# Mutational analysis of a minibinder against a DMP19 C-terminal domain-containing protein

The target was the DNA mimic protein DMP19 C-terminal domain-containing protein from Planctomycetota.

Target sequence: MNDPSTIVAERFDRIVADMASNGCARPDDLAENDRTIYYIVSTRCEMDMGGFNSVFDQLLSESELEYLITCLNRLHATSLANAFSRAHEALRAVRFFDDNGGADNMISDFDRADGTGLLEAIEEELRAGEELWMLDSTLAVLP

Starting binder sequence: MNVELREIRPGIYFLTLAQPRNDGSGIIRFNPPLPNVDLDDVEWLEEQIRRAAEEFAEIIRRQ

Co-folded model of the target and the binder:
Amino acid sequence: MNDPSTIVAERFDRIVADMASNGCARPDDLAENDRTIYYIVSTRCEMDMGGFNSVFDQLLSESELEYLITCLNRLHATSLANAFSRAHEALRAVRFFDDNGGADNMISDFDRADGTGLLEAIEEELRAGEELWMLDSTLAVLP
Amino acid sequence: MNVELREIRPGIYFLTLAQPRNDGSGIIRFNPPLPNVDLDDVEWLEEQIRRAAEEFAEIIRRQ
């Protein structure tokens, strides 16, 4: 019997292999449940690597962040959806996604300039709750 | 153009292509996944980078 985290990891690896074999297929081409797993697992891995700094500097565009929030609400993970929504609002407040938002759009520069900024506080909230990593039971049973 | 290979899970990499936008409004990125990476297979890696760069060039052109 495989635990949910093993099931999810194996499914994610298959999704990525399928994308690669189809000539760098985009996540938009995935069936909805596979796309949900792709974004949640990718975001979780980036959080482990470098927190929100890594997620927003390296992984998610604004539209992908909006899609992630939609996925989380669909799964009834409303605390997670709220945290990412507040992160989105913080990024917009500093015009992180705006074409005219300053000379350096790297989140790492913004976060350092703000000191203990809002993004760091939200990230710590997510880590304390462990909710993003606990979604595996929900993800493992998606058809 | 900046090219970076990041291992996000054991054996699974994202090949990140990034460069500043021409108008100075930030960084444009493309993160295609590469499963089953063999870092010793240079010819395969070069082909994957070439393919990703062609797609990235098209993405940039459509901006």

All structures and binding outcomes described here were predicted by computation rather than measured.

## The binder's sheet and its margins

Step 1 applied Thr16Glu/Arg51Gln to the starting binder, the initial template. Thr16, in strand 2, had grazed target Gln58, and Arg51, in the helix, had grazed target Gly23. With these mutations, the complex was predicted to form less readily, and the template was retained. The variant could not be placed reliably on the target. A new carboxylate near target Asp57 may have been unfavorable, but the two mutations were not separated.

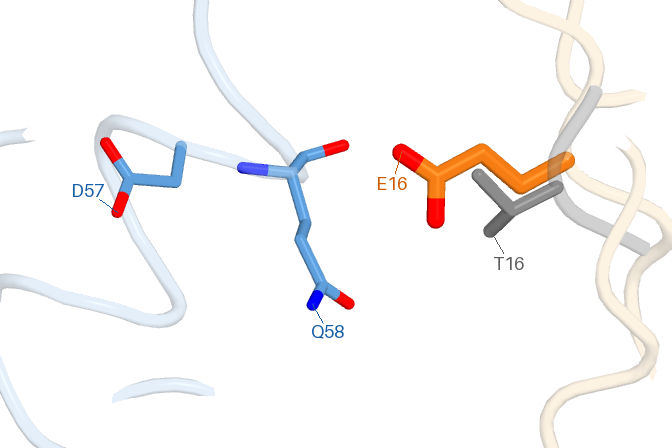
Thr16Glu beside target Asp57 and Gln58, with the old side chain in gray, the new one in orange and target residues in blue. These views use one predicted model apiece and draw its polar contacts as dashes; only those that persist from model to model count as bonds in the text.

Step 2 introduced Pro32Phe in strand 3, where the proline had made no persistent contact with the target. Binding was expected to be on par with that of the template, which stayed in place. The phenyl ring reached target Cys24, but this added contact evidently brought little net benefit.

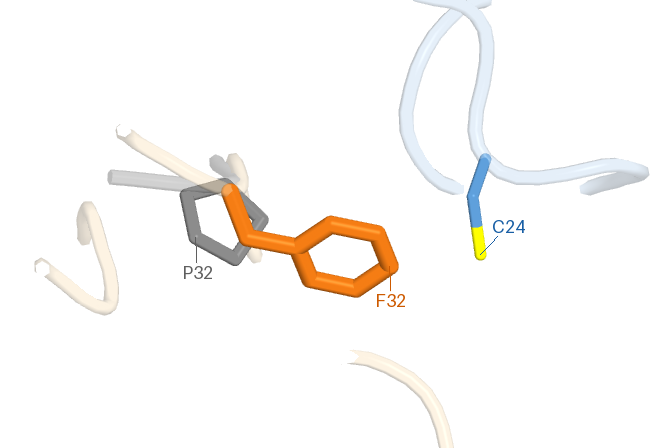
Pro32Phe beside target Cys24.

Step 3 introduced Phe14Met in strand 2, where the ring had rested against target Tyr38, Ser42 and Leu59. Predicted affinity fell sharply, and the mutation was discarded. No dependable binding mode emerged. Methionine is hydrophobic but flexible, and probably could not replace a flat, rigid ring on this largely nonpolar patch.

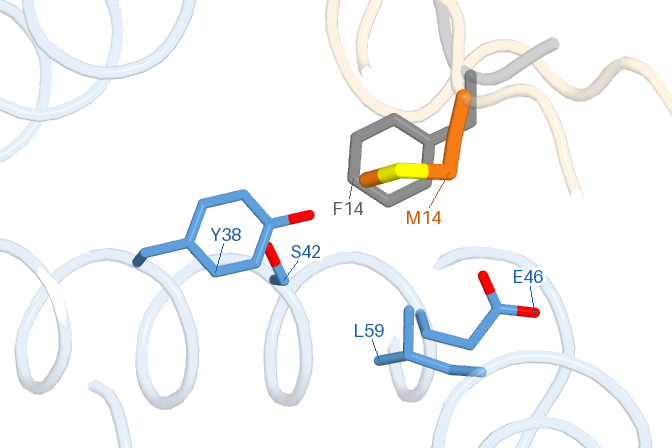
Phe14Met among target Tyr38, Ser42, Glu46 and Leu59.

Step 4 introduced Pro33Leu in strand 3, where the proline had lain against target Val16 and Met19. The computed binding outlook was strongly negative, so the template stood. The binder's position became uncertain. Since leucine is also nonpolar, the loss suggested that proline's compact shape or its restraint of the backbone mattered here.

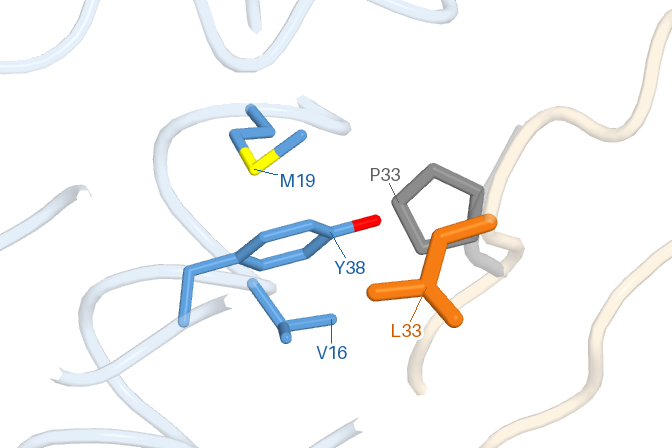
Pro33Leu near target Val16, Met19 and Tyr38.

Step 5 combined Arg29Leu/Arg62Glu. Arg29, in strand 3, had contacted target Asp57 and hydrogen-bonded to its backbone, while Arg62, in the helix, had sat close to the like charge of target Arg26. Grafting the pair onto the template improved its modelled grip, and the variant became the new template. Leu29 lightly brushed the target from Phe56 to Ser61, and Glu62 formed a salt bridge with target Arg26. Turning repulsion into attraction was a plausible source of the gain, although the leucine may also have contributed.

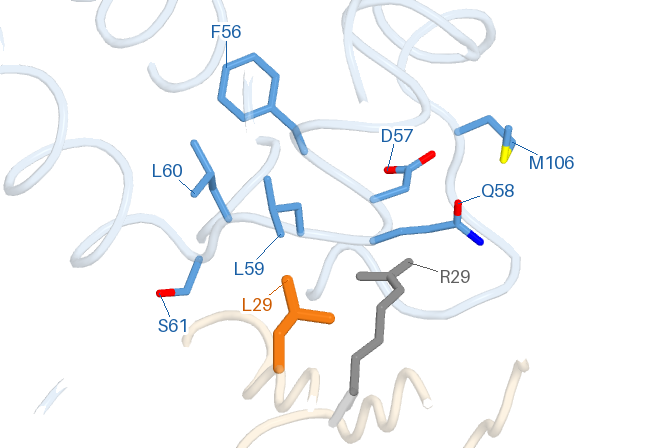
Arg29Leu alongside target Phe56 to Ser61 and Met106.

Step 6 introduced Phe14Trp, replacing the ring that met target Tyr38, Ser42 and Leu59. The complex was predicted to form far less readily, and phenylalanine was kept. Tryptophan touched the same residues, so the contacts alone did not explain the loss. Taken with the methionine result, it suggested a site fitted to the size and shape of a phenyl ring.

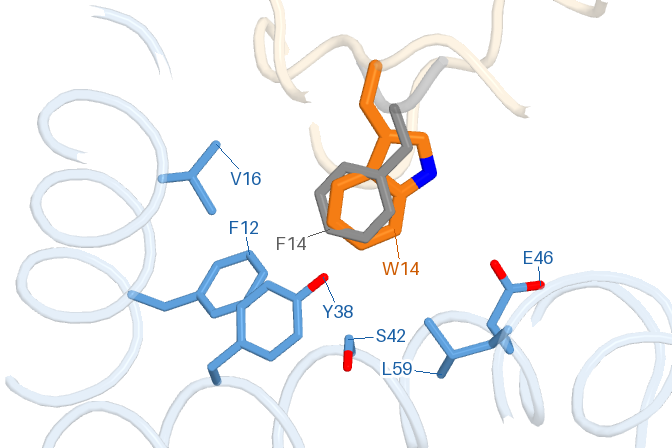
Trp in place of Phe14, surrounded by target Phe12, Val16, Tyr38, Ser42, Glu46 and Leu59.

## The loop after strand 3

Step 7 introduced Pro35Glu in the loop, where the template's proline had leaned on target Ala20. Binding was expected to be much weaker than the template's, and the mutation was dropped. The variant had no well-defined placement. A long, charged side chain was probably ill-suited to this small nonpolar surface, particularly with target Asp18 nearby.

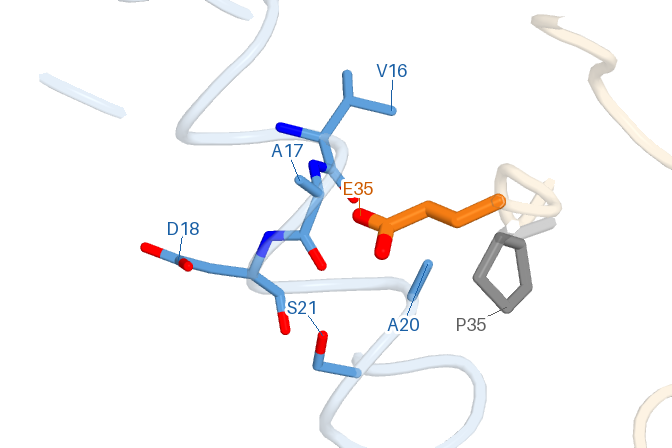
Pro35Glu, with the variant laid onto the earlier design's pose, near target Val16, Ala17, Asp18, Ala20 and Ser21.

Step 8 introduced Pro35Thr, replacing the same proline at target Ala20. Predicted affinity climbed, and this variant became the template. Thr35 settled against target Ala17, and binder Asn31 gained a hydrogen bond to the backbone of target Leu59. Unlike glutamate, threonine is short and uncharged, and it may have relaxed the loop enough for strand 3 to seat better while still offering a methyl group to the target helix.

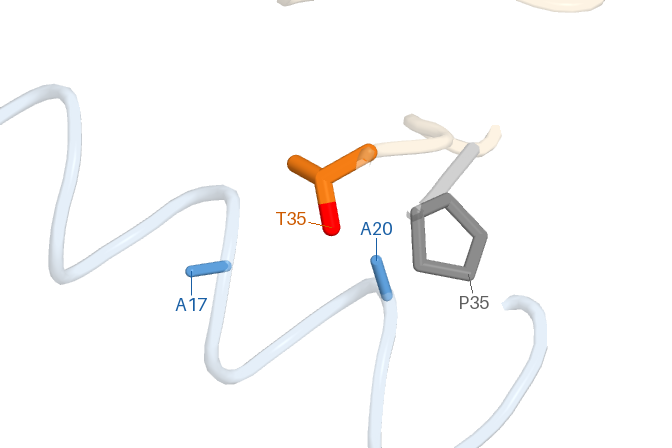
Pro35Thr beside target Ala17 and Ala20.

Step 9 combined Thr35Pro/Arg51Ala. Thr35 had contacted target Ala17, and Arg51 had skimmed target Asn22, Gly23 and Cys24. The computed outlook for binding was strongly negative, and neither mutation was kept. Pro35 returned to target Ala20, and Ala51 made no lasting contact. Binder Ile8 lost target Met49, Pro32 lost target Cys24, and Phe30 shifted from target Cys24 to Ala25. Undoing step 8 probably accounted for part of the decline, while the share due to Arg51Ala remained unresolved.

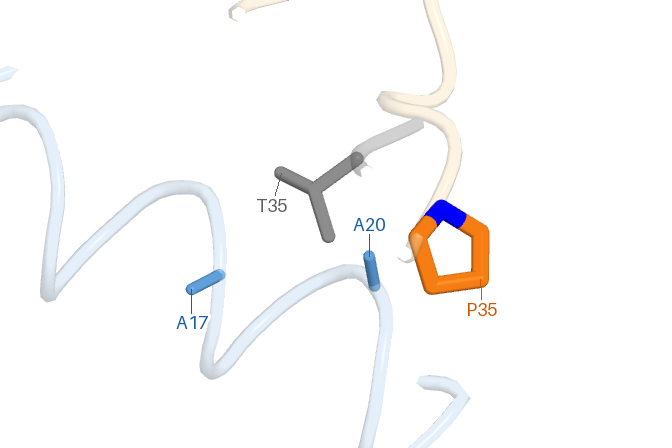
Thr35Pro beside target Ala17 and Ala20.

## The binder's helix and the end of strand 3

Step 10 introduced Glu55Val in the helix, where the glutamate had touched target Cys24 and formed a salt bridge with target Arg26. The mutation left the modelled grip essentially unchanged and was not adopted. Val55 only grazed target Gly23, Cys24 and Arg26, while binder Gly24 gained a main-chain hydrogen bond with target Asn100. That bond may have offset the loss, or the salt bridge may have been dispensable with Glu62 present.

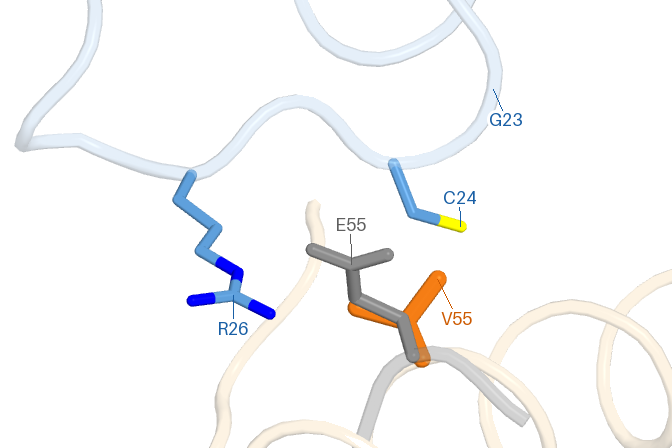
Glu55Val near target Gly23, Cys24 and Arg26.

Step 11 introduced Ile59Gln in the helix, where the isoleucine had lain against target Arg26. The complex was predicted to form less readily, so isoleucine stayed. Gln59 still contacted that arginine, and binder Ile27 reached target Gly101, leaving no obvious explanation in the contacts. A nonpolar side chain may simply have suited the aliphatic portion of the arginine better.

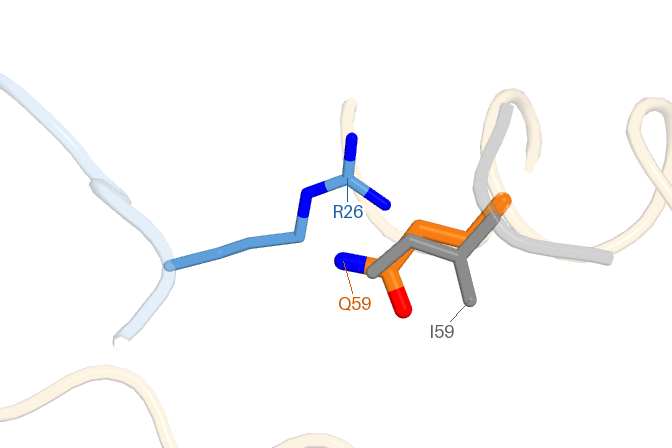
Ile59Gln beside target Arg26.

Step 12 combined Pro33Leu/Thr35Pro. Pro33 had rested on target Val16 and Met19, and Thr35 on target Ala17. Expected binding was far weaker than that of the template, which was retained. No reliable arrangement of the complex was found. This agreed with steps 4 and 8, which had separately favored Pro33 over leucine and Thr35 over proline.

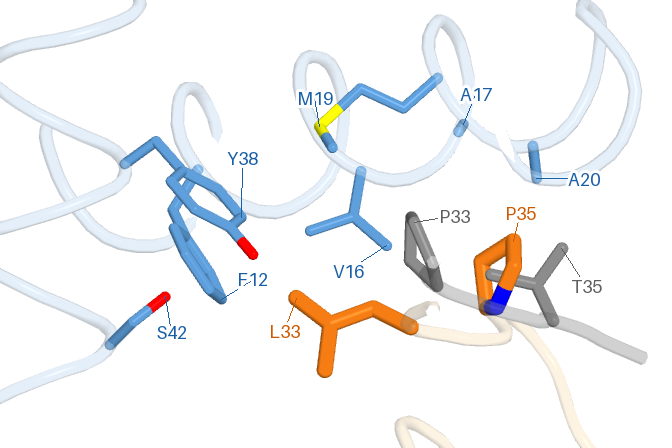
Pro33Leu/Thr35Pro near target Phe12, Val16, Ala17, Met19, Ala20, Tyr38 and Ser42.

Step 13 combined Pro20Val/Pro33Gln. Pro20, in strand 2, had been in marginal contact with target Gly102, while Pro33 had met target Val16 and Met19. Predicted affinity dropped steeply, and both prolines were kept. The variant could not be positioned with any certainty. A polar glutamine on that hydrophobic patch was a likely cause, given the sensitivity of position 33, but an effect of Pro20Val could not be excluded.

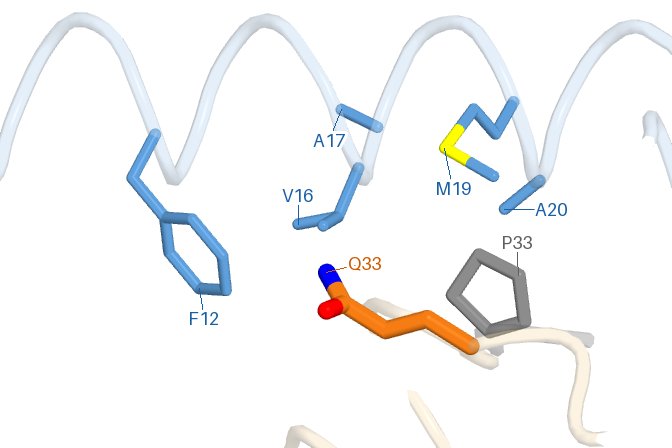
Pro33Gln, with the variant laid onto the earlier design's pose, near target Phe12, Val16, Ala17, Met19 and Ala20.

Step 14 combined Leu34Phe/Glu62Ser. Leu34, in strand 3, had brushed target Ala20, and Glu62 had been paired with target Arg26. The predicted binding outlook was strongly negative, and the template was unchanged. The binding mode was left unresolved. Serine could not supply the salt bridge, and the larger ring may have disturbed the neighboring Pro33 and Thr35, so either mutation could have been responsible.

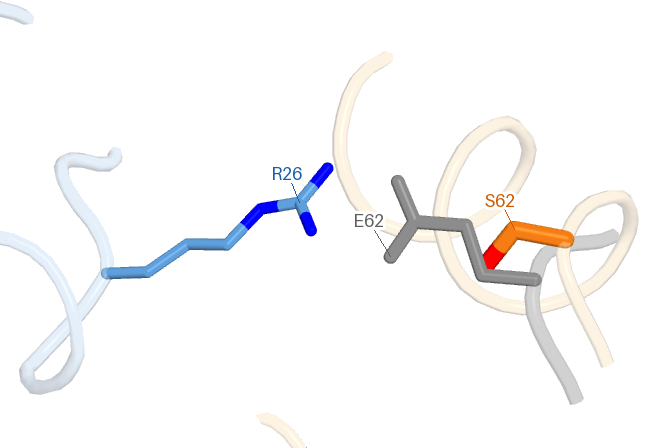
Glu62Ser, with the variant laid onto the earlier design's pose, beside target Arg26.

## Strands 1 and 3

Step 15 introduced Arg9Gln in strand 1. The arginine had lain along target Phe12 and Cys45 and formed a salt bridge with target Asp13. Grafting glutamine onto the template left its modelled grip about the same, and the mutation was not carried forward. Gln9 preserved the contacts with target Phe12 and Cys45 without the salt bridge, suggesting that the charge contributed little.

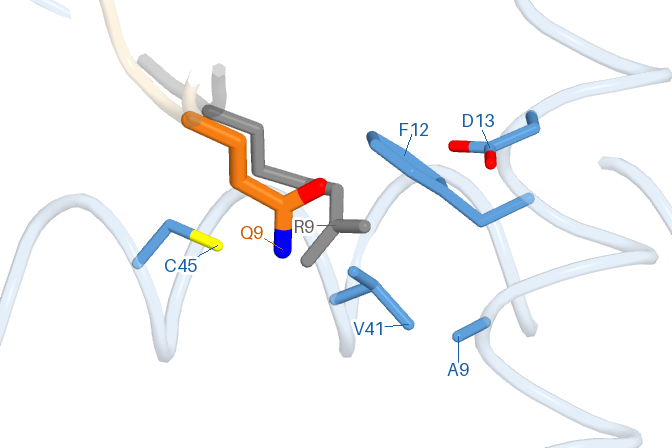
Arg9Gln among target Ala9, Phe12, Asp13, Val41 and Cys45.

Step 16 introduced Leu29Val in strand 3, where the template's leucine had pressed against target Gln58. The complex was predicted to form less readily, and leucine was retained. Val29 only skimmed target Gln58 and Leu59, although binder Arg6 gained a hydrogen bond to target Gln58. The shorter side chain probably lacked the reach to pack well here.

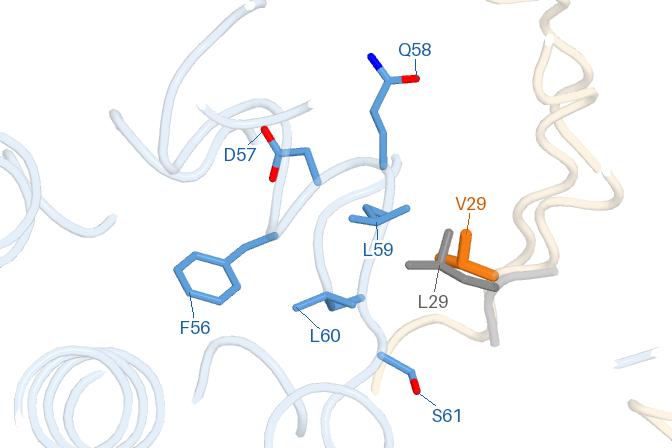
Leu29Val alongside target Phe56 to Ser61.

Step 17 combined Glu7Gln/Ile27Val. Glu7, in strand 1, had grazed target Met49, and Ile27, in strand 3, had grazed target Gly102. Binding was expected to match the template's, and the pair was set aside. Gln7 remained in light contact with target Met49, whereas Val27 had no consistent partner. Both positions appeared peripheral enough to accept conservative changes.

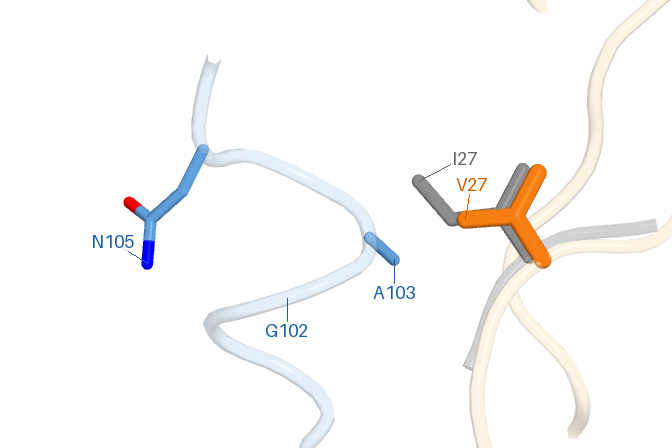
Ile27Val near target Gly102, Ala103 and Asn105.

Step 18 introduced Pro32Phe into the current template, in which the proline had contacted target Cys24. Predicted affinity rose, and the variant became the template. Phe32 lay against target Ala25. Binder Leu29 gained target Leu59, and Thr35 gained target Val16 as Pro33 lost it. The same mutation had been neutral in step 2, so its benefit probably depended on the intervening changes at positions 29, 35 or 62, which may have let strand 3 settle differently.

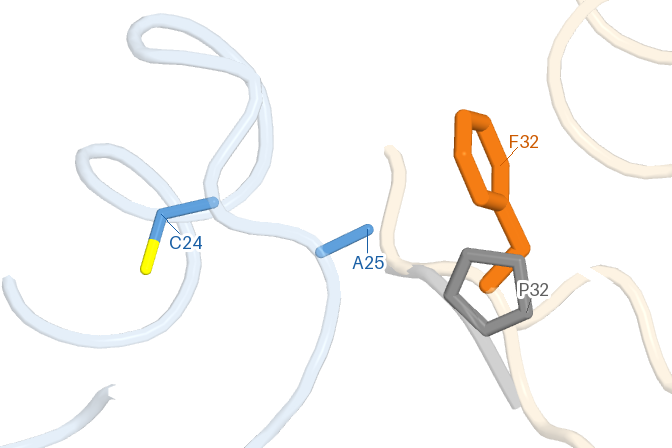
Pro32Phe beside target Cys24 and Ala25.

Step 19 introduced Asn2Glu in strand 1, where the asparagine had made no sustained contact with the target. The computed binding outlook was neutral, and the template was kept. Glu2 likewise found no steady partner, consistent with a position outside the interface.

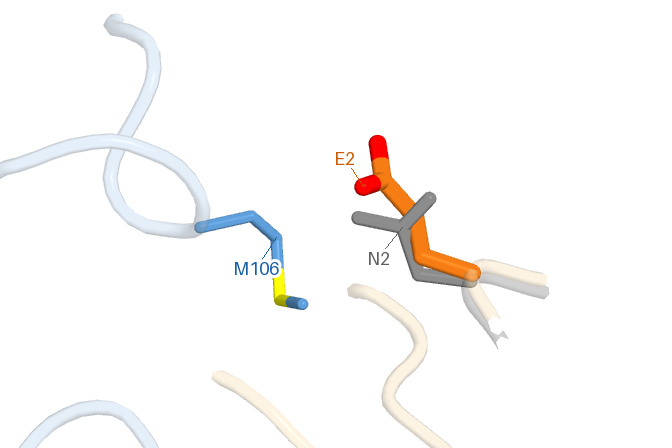
Asn2Glu, shown with target Met106.

## The resulting interface

The best design was the template from step 18, carrying Arg29Leu/Pro32Phe/Pro35Thr/Arg62Glu. It was predicted to bind far better than the starting binder, and its interface was modelled with confidence.

Final binder sequence: MNVELREIRPGIYFLTLAQPRNDGSGIILFNFPLTNVDLDDVEWLEEQIRRAAEEFAEIIREQ

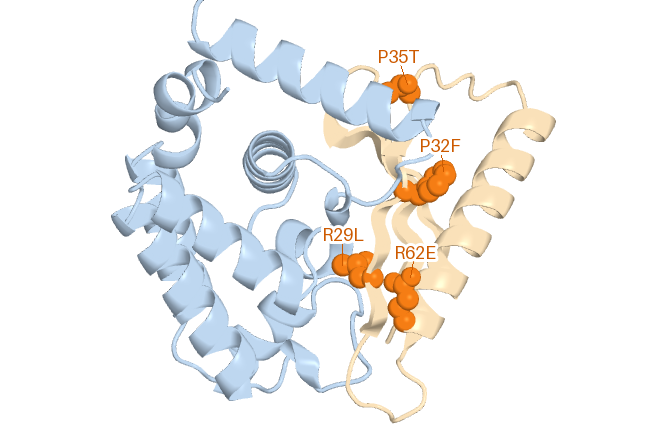
The whole final complex, with the target in pale blue, the binder in pale orange and side chains that differ from the start as orange spheres.

The predictions favored a binder whose sheet presented closely fitted nonpolar side chains. Phe14, against target Tyr38 and Leu59, and Pro33, against target Met19 and Ala25, appeared to be the main anchors. Around them, the models preferred leucine to valine at position 29, beside target Gln58 to Leu60, and a short, uncharged threonine at position 35, against target Val16 and Ala17. Phenylalanine at position 32 was favored once the other adopted mutations were present. Binder Glu4, Arg6 and Asn31 supplied hydrogen bonds to target Gln58 or Leu59, Arg6 paired with target Glu46, and Ile8 and Ile12 added nonpolar contacts, although none of these positions was varied.

Opposite target Arg26, the predictions favored a nonpolar Ile59 and were consistent with an acidic residue at position 62, although the latter was never changed alone. The salt bridges from Arg9 and Glu55 each appeared dispensable. The models argued against a larger or more flexible side chain at position 14, replacement of Pro33, glutamate or proline at position 35, valine at position 29 and glutamine at position 59.